# Shaping a minibinder against a bacterial hexapeptide-repeat transferase

Target sequence: MNIGNFLHAIRRVWSKRSPESWLDYLRAEGMRIGTGTKLFSKPSAVLIDLTRPWLIDIGKNVQITIGVKILTHGYDWSVLKGKFGEVLGSAGKVTIGDNCFIGMNTVILKGTTIGNNTIIGAGSVVTGGGTRQIAC

Starting binder sequence: GFRITITSPDGKVLEVDIDATPAQLLETLKGNPDIVARIREFLRENPNSVVVITPDPKELKGPGPDRAKRMREVIRGMIAAARYIQALANQ

Here is the predicted structure of the unmutated complex.
Amino acid sequence: MNIGNFLHAIRRVWSKRSPESWLDYLRAEGMRIGTGTKLFSKPSAVLIDLTRPWLIDIGKNVQITIGVKILTHGYDWSVLKGKFGEVLGSAGKVTIGDNCFIGMNTVILKGTTIGNNTIIGAGSVVTGGGTRQIAC
Amino acid sequence: GFRITITSPDGKVLEVDIDATPAQLLETLKGNPDIVARIREFLRENPNSVVVITPDPKELKGPGPDRAKRMREVIRGMIAAARYIQALANQ
């Protein structure tokens, strides 16, 4: 591991010191996260897929609670246990509109679009909302 | 049990309750042709609808140290059902 990789790893770990610093890190990596959006848990207690940050667009004033998982790849919940193999297959954009509440332990599957002013109940699995193909 | 809520972009809603365990959710849904037909028709008439599957709170309860295992089983069942419903939208 060279010095640059080591410093990058330290920056990523340091960014997990608070919910706010983690969201700022995700924004710096290219994820669109609107103003007022808050993470109501430690960063380690949610999964916001950062492998392709540009695939996630989260609006303003969104409340993301403990245990939420936002996925942009084709693996199901089995990937949520921290098992990472090589990523194969399709990716899908996830869009969350403004003024949404995402209940605890919700799983948002790739390709999902959630409209504005939406409340997702605890423990939900969410899909659909858009026909956005992988653009050629 | 589980509640399937499908909401169109213009705000139309279909709600269906499935009385099943997590392990039986998909097969119980498939075994209800009237429910499947209602879902298929709603998705056909309302493209781009959002599908939300929500467990009854009782499905999330488990004794002691097995809560994480219970949660994984519940989520696995709901993902399977969600995939099936997305496949219906493509028919």

The target is a bacterial transferase hexapeptide protein (three repeats) from Eubacteriales, or possibly one domain of it, and the binder is a 91-residue minibinder. All structures and binding outcomes here come from computation, not measurement.

The site centres on target strand residues V125 to T127 and the glycine-rich loops on either side. In the starting design, the binder's third strand pairs with this stretch through backbone hydrogen bonds, while its third helix rests against target W77, K81, V107 and V125. Each round makes one or more swaps in the working design, meaning the best binder so far.

## Helix and strand against the target

Problem: After swapping R to D at position 72, does the binder attach better than before?

Solution: No, it is predicted to attach about as before. On the helix, R72 lies against target W77 and K81, bringing two positive charges together. D72 removes that repulsion but keeps no lasting contact, so the effects may cancel. The starting design remains the working design.

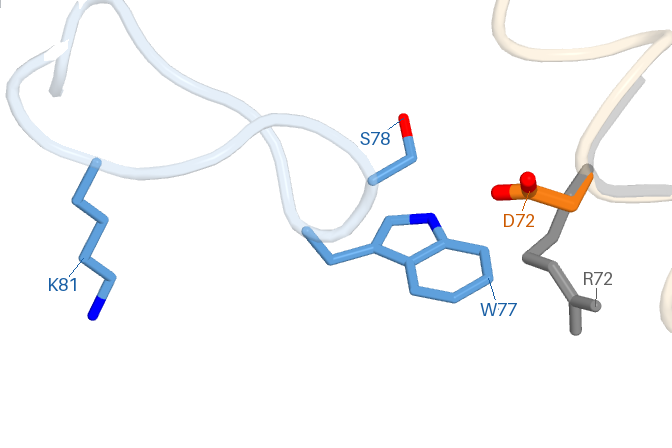
R to D at position 72, with the old side chain gray, the new one orange, and target W77, S78 and K81 blue. Throughout, dashed lines are the polar contacts of just the one model drawn; a bond that most other predictions lack is treated as absent in the text.

Problem: Were the binder to carry V to L at position 50, how would it fare?

Solution: Far better, by prediction. On the strand, V50 only grazes the target, whereas L50 settles against target I114, V126 and G129. Binder I79 also gains contact with target L109. Leucine's extra reach probably buries a hydrophobic patch that valine cannot cover. L50 joins the working design.

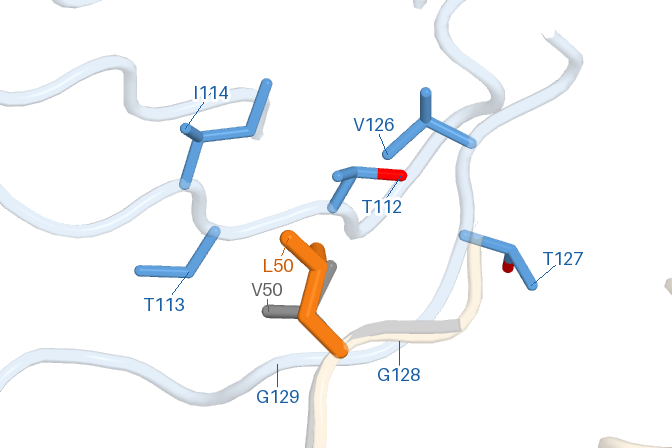
V to L at position 50, near target I114, V126 and G129.

Problem: How does I to V at position 79 change engagement with the target?

Solution: Predicted engagement is essentially unchanged. Both side chains reach from the helix to target L109 and V125, so the extra carbon seems dispensable. The working design keeps I79.

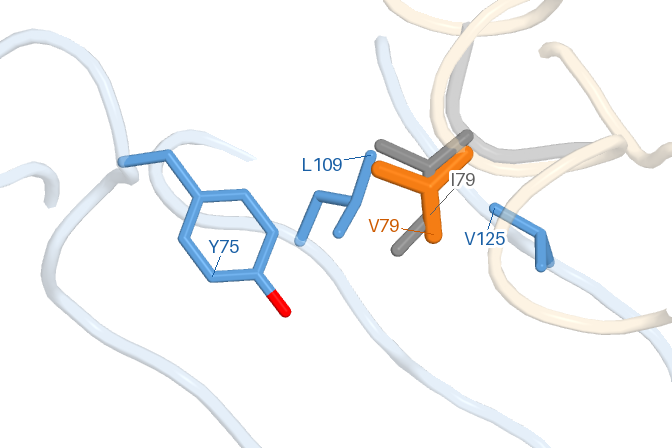
I to V at position 79, with target Y75, L109 and V125.

Problem: Does V to L at position 51 make the binder attach better?

Solution: No, modelled attachment stays about level. Either residue touches target T127 and pairs with it backbone to backbone, a hydrogen bond that needs no particular side chain. V51 stays.

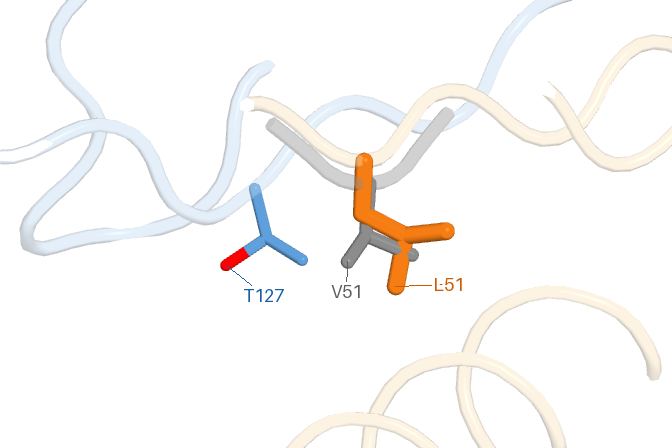
V to L at position 51, beside target T127.

## The paired strand and its surroundings

Problem: How would the binder fare with both N to P at position 48 and P to V at position 55?

Solution: It is expected to fare far worse. In the loop before the strand, P48 keeps asparagine's contact with target G130 and adds G129. At the strand's other end, V55 touches target G123 as proline does and adds a backbone hydrogen bond to it. These gains do not explain the decline. Adding one rigid proline and removing another may disturb the backbone, but neither swap can be singled out. Both are dropped.

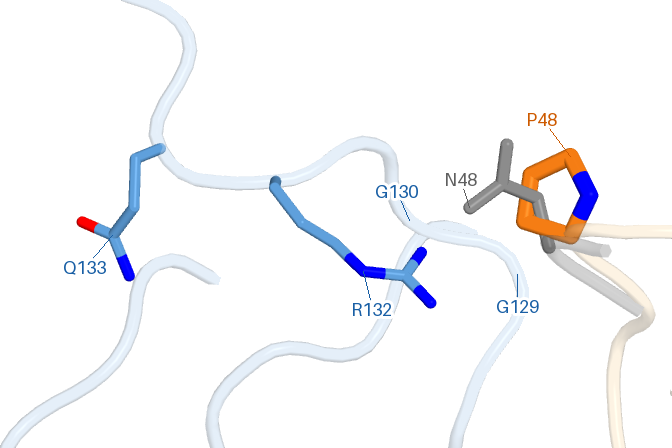
N to P at position 48, near target G129, G130 and R132.

Problem: What happens to engagement with L to S at position 50 and R to F at position 83?

Solution: Computed engagement weakens greatly. Beforehand, L50 sits against target I114, V126 and G129, while helix residue R83 just skims target G74, Y75 and D76. Afterwards the binder cannot be placed reliably, so the new contacts are unknown, and this round cannot separate the swaps. Neither is kept.

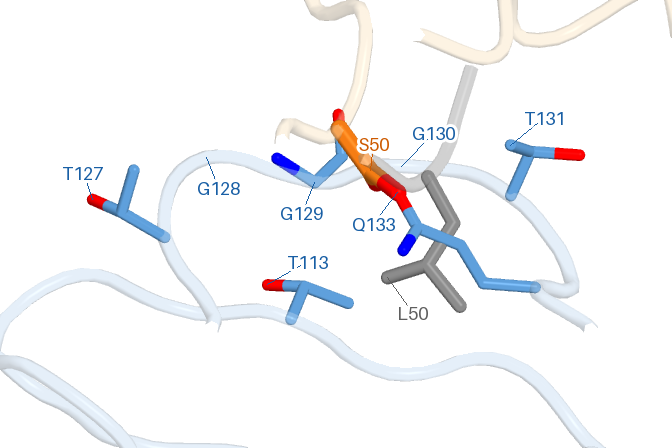
L to S at position 50, with target T113 and T127 to T131.

Problem: After K to E at position 69, does the binder attach better?

Solution: No, the prediction is much the same. Neither residue holds a contact with the target from this helix position, which probably explains why reversing the charge matters so little. K69 stays.

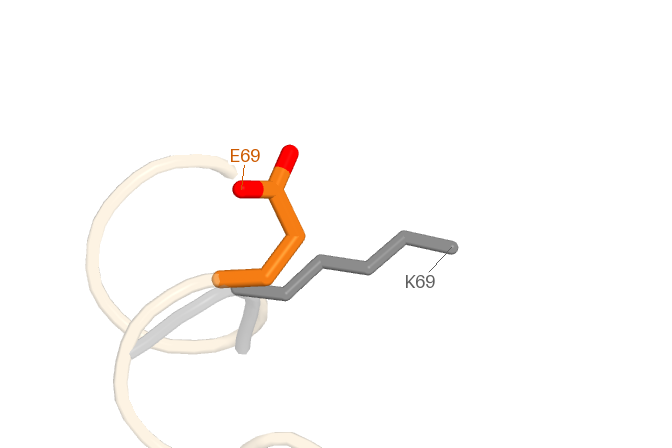
K to E at position 69, with no target residue near enough to draw.

Problem: Were the binder to carry V to Y at position 51, how would it compare with the working design?

Solution: The prediction is far worse. Y51 retains the backbone bond and contact with target T127 and also touches G128, so the contacts offer no clear cause. Since valine and leucine both suit this position, the aromatic ring may simply be too bulky. V51 is retained.

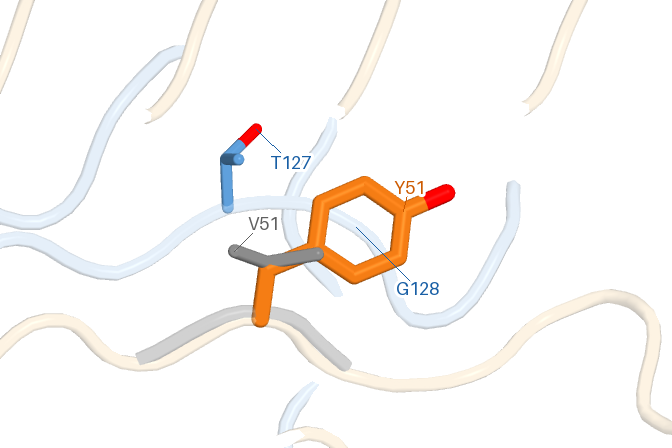
V to Y at position 51, beside target T127 and G128.

Problem: How does L to S at position 50, on its own, change engagement?

Solution: It sharply weakens predicted engagement. Leucine's fit against target I114, V126 and G129 gives way to glancing contacts, and the binder shifts. Small, polar serine presumably leaves the hydrophobic patch uncovered. This swap alone could account for the earlier result with F83, whose own effect remains unknown. L50 stays.

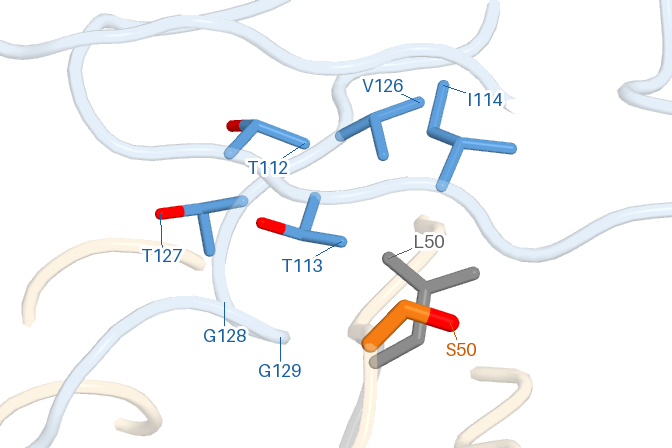
L to S at position 50, near target I114, V126 and G129.

Problem: Does the binder attach better after I to V at position 53?

Solution: No, it is expected to attach about as well. Both residues make the same backbone hydrogen bond with target V125, and both have the beta-branched shape that suits a strand. I53 stays.

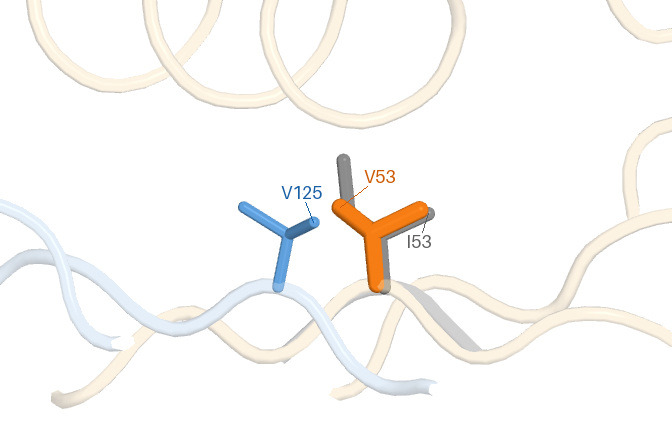
I to V at position 53, beside target V125.

## The middle of the helix

Problem: How would a binder with I to V at position 75 fare?

Solution: On par with the working design, as modelled. I75 leans on target V107, while the shorter V75 only brushes V107 and V125, suggesting that this packing contributes little. I75 is kept.

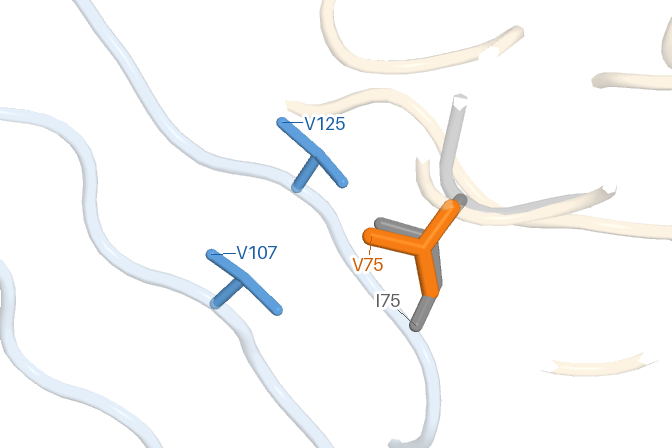
I to V at position 75, with target V107 and V125.

Problem: What does M to Q at position 78 do to engagement?

Solution: It strengthens predicted engagement. Q78 preserves methionine's contact with target V125 and adds a hydrogen bond to the backbone of target G123. Binder M71 also comes to rest on target N105. Glutamine has a similar reach to methionine, and its amide plausibly helps by satisfying an exposed backbone group in the loop. Q78 enters the working design.

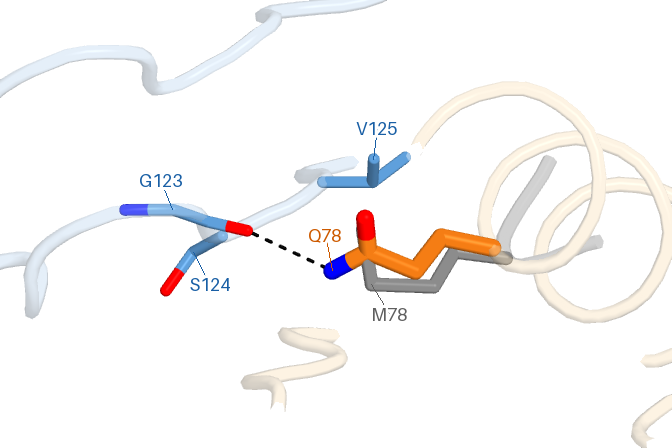
M to Q at position 78, near target G123, S124 and V125.

## The strand and the loop leading into it

Problem: With Q78 in place, does L to V at position 50 make the binder attach better?

Solution: No, it is predicted to attach less well. Valine gives up leucine's contact with target I114 and only skims V126 and G129. A new contact between binder R76 and target L80 apparently does not compensate. L50 stays.

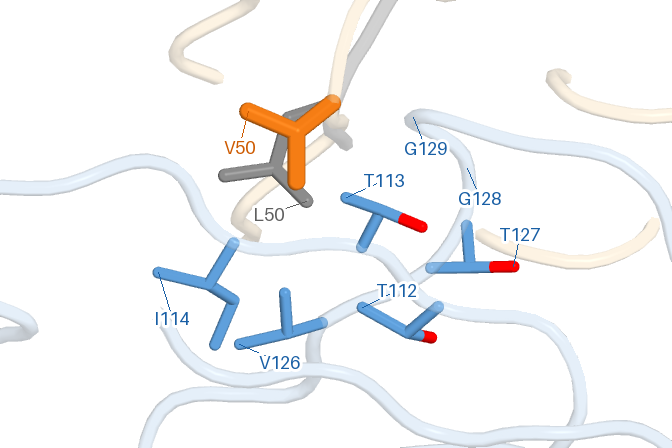
L to V at position 50, near target I114, V126 and G129.

Problem: Were the binder to carry N to G at position 48, how would it fare?

Solution: About equally well, by prediction. In the working design, N48 touches target G130 and hydrogen-bonds to the backbone of target R132. G48 hardly meets that loop, and the binder shifts, so those contacts seem optional. N48 is retained.

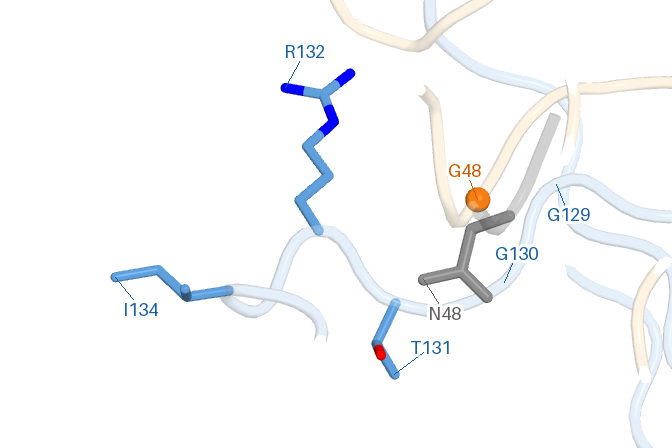
N to G at position 48, with target G129 to R132.

Problem: How do L to V at position 50 and I to T at position 53 together change engagement?

Solution: They weaken computed engagement. V50 again loses the close fit against target I114, V126 and G129, while T53 keeps isoleucine's backbone bond with target V125. V50 alone gives a similar decline, so it is the likelier cause. Neither swap is kept.

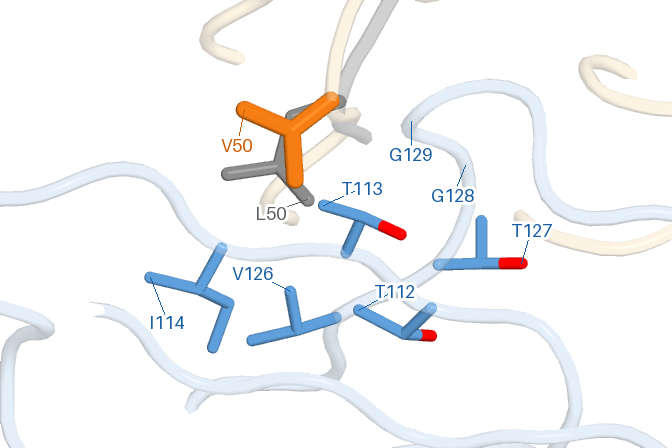
L to V at position 50, with target T112 to I114 and V126 to G129.

## Where the helix meets the target strand

Problem: After Q to I at position 78, does the binder attach better?

Solution: No, modelled attachment is far poorer. I78 still touches target V125, but its side chain cannot hydrogen-bond to target G123. Binder L50 also loses target I114, and binder I79 loses target L109. Beyond the missing bond, a beta-branched residue may seat the helix differently from flexible glutamine or methionine. Q78 stays.

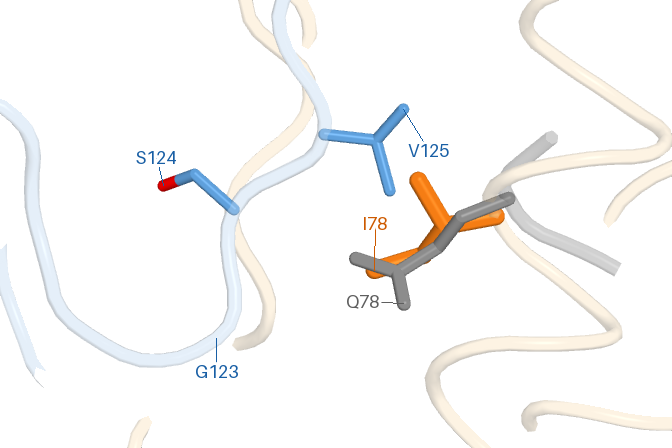
Q to I at position 78, near target G123, S124 and V125.

Problem: How would the binder fare with L to S at position 50 and Q to A at position 78?

Solution: It is predicted to fare far worse. S50 trades leucine's snug packing for faint contacts, A78 keeps target V125 but loses the bond to target G123, and the binder moves. Serine is already very costly alone, so alanine's share is unclear. Both are discarded.

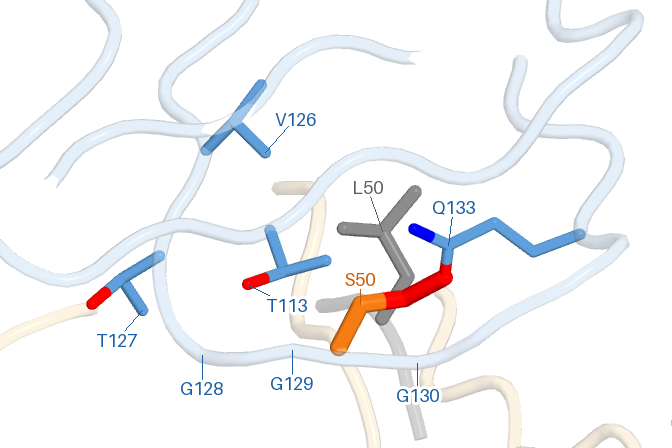
L to S at position 50, with target T113 and V126 to G130.

Problem: How does engagement respond to I to T at position 75 with Q to E at position 86?

Solution: Predicted engagement strengthens. T75 loosens isoleucine's contact with target V107, only brushing it and V125. E86 keeps glutamine's contact with target T127 and adds hydrogen bonds to T127 and the backbone of target G128. A carboxylate accepts such bonds well, which offers a plausible explanation, but neither swap is tested alone, so the credit belongs to the pair. Both are carried forward.

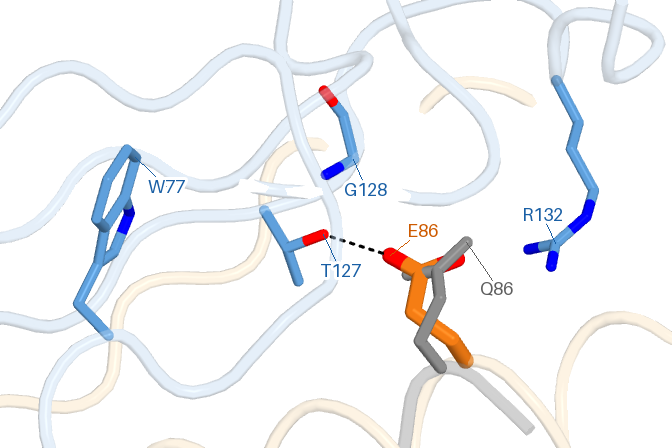
Q to E at position 86, with target W77, T127, G128 and R132.

## The whole interface

The best design overall carries L50, T75, Q78 and E86 in place of the starting residues. It is predicted to bind far better than the start, with a confidently modelled interface.

Final binder sequence: GFRITITSPDGKVLEVDIDATPAQLLETLKGNPDIVARIREFLRENPNSLVVITPDPKELKGPGPDRAKRMREVTRGQIAAARYIEALANQ

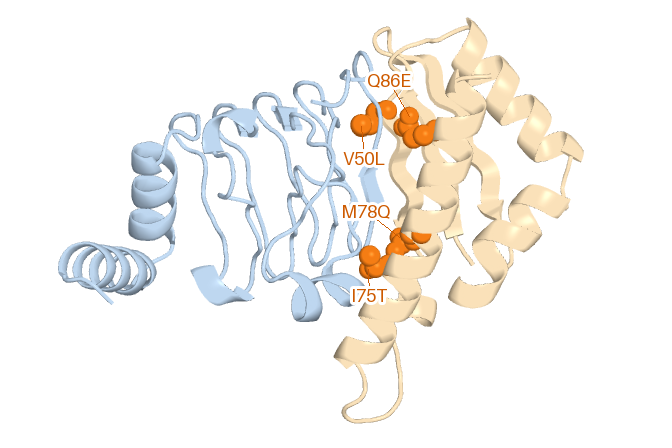
The final complex, with the target pale blue, the binder pale orange, and side chains that differ from the start as orange spheres.

The predictions favor a binder whose backbone at positions 49, 51 and 53 pairs with target G129, T127 and V125. Along that strand, position 50 calls for a hydrophobic side chain long enough to reach target I114 and V126, and leucine is the best of those tried. Position 51 accepts valine or leucine, and position 53 isoleucine or valine.

On the helix, they favor glutamine at 78, which both covers target V125 and bonds to the G123 backbone, and isoleucine or valine at 79 against target L109 and V125. Glutamate at 86, bonding to target T127 and G128, is favored in combination with threonine at 75. Reversing the charge at 69 or 72 makes little difference.

The predictions argue against short or polar residues at 50, such as valine and serine, bulky tyrosine at 51, isoleucine at 78, and proline at 48 combined with valine at 55.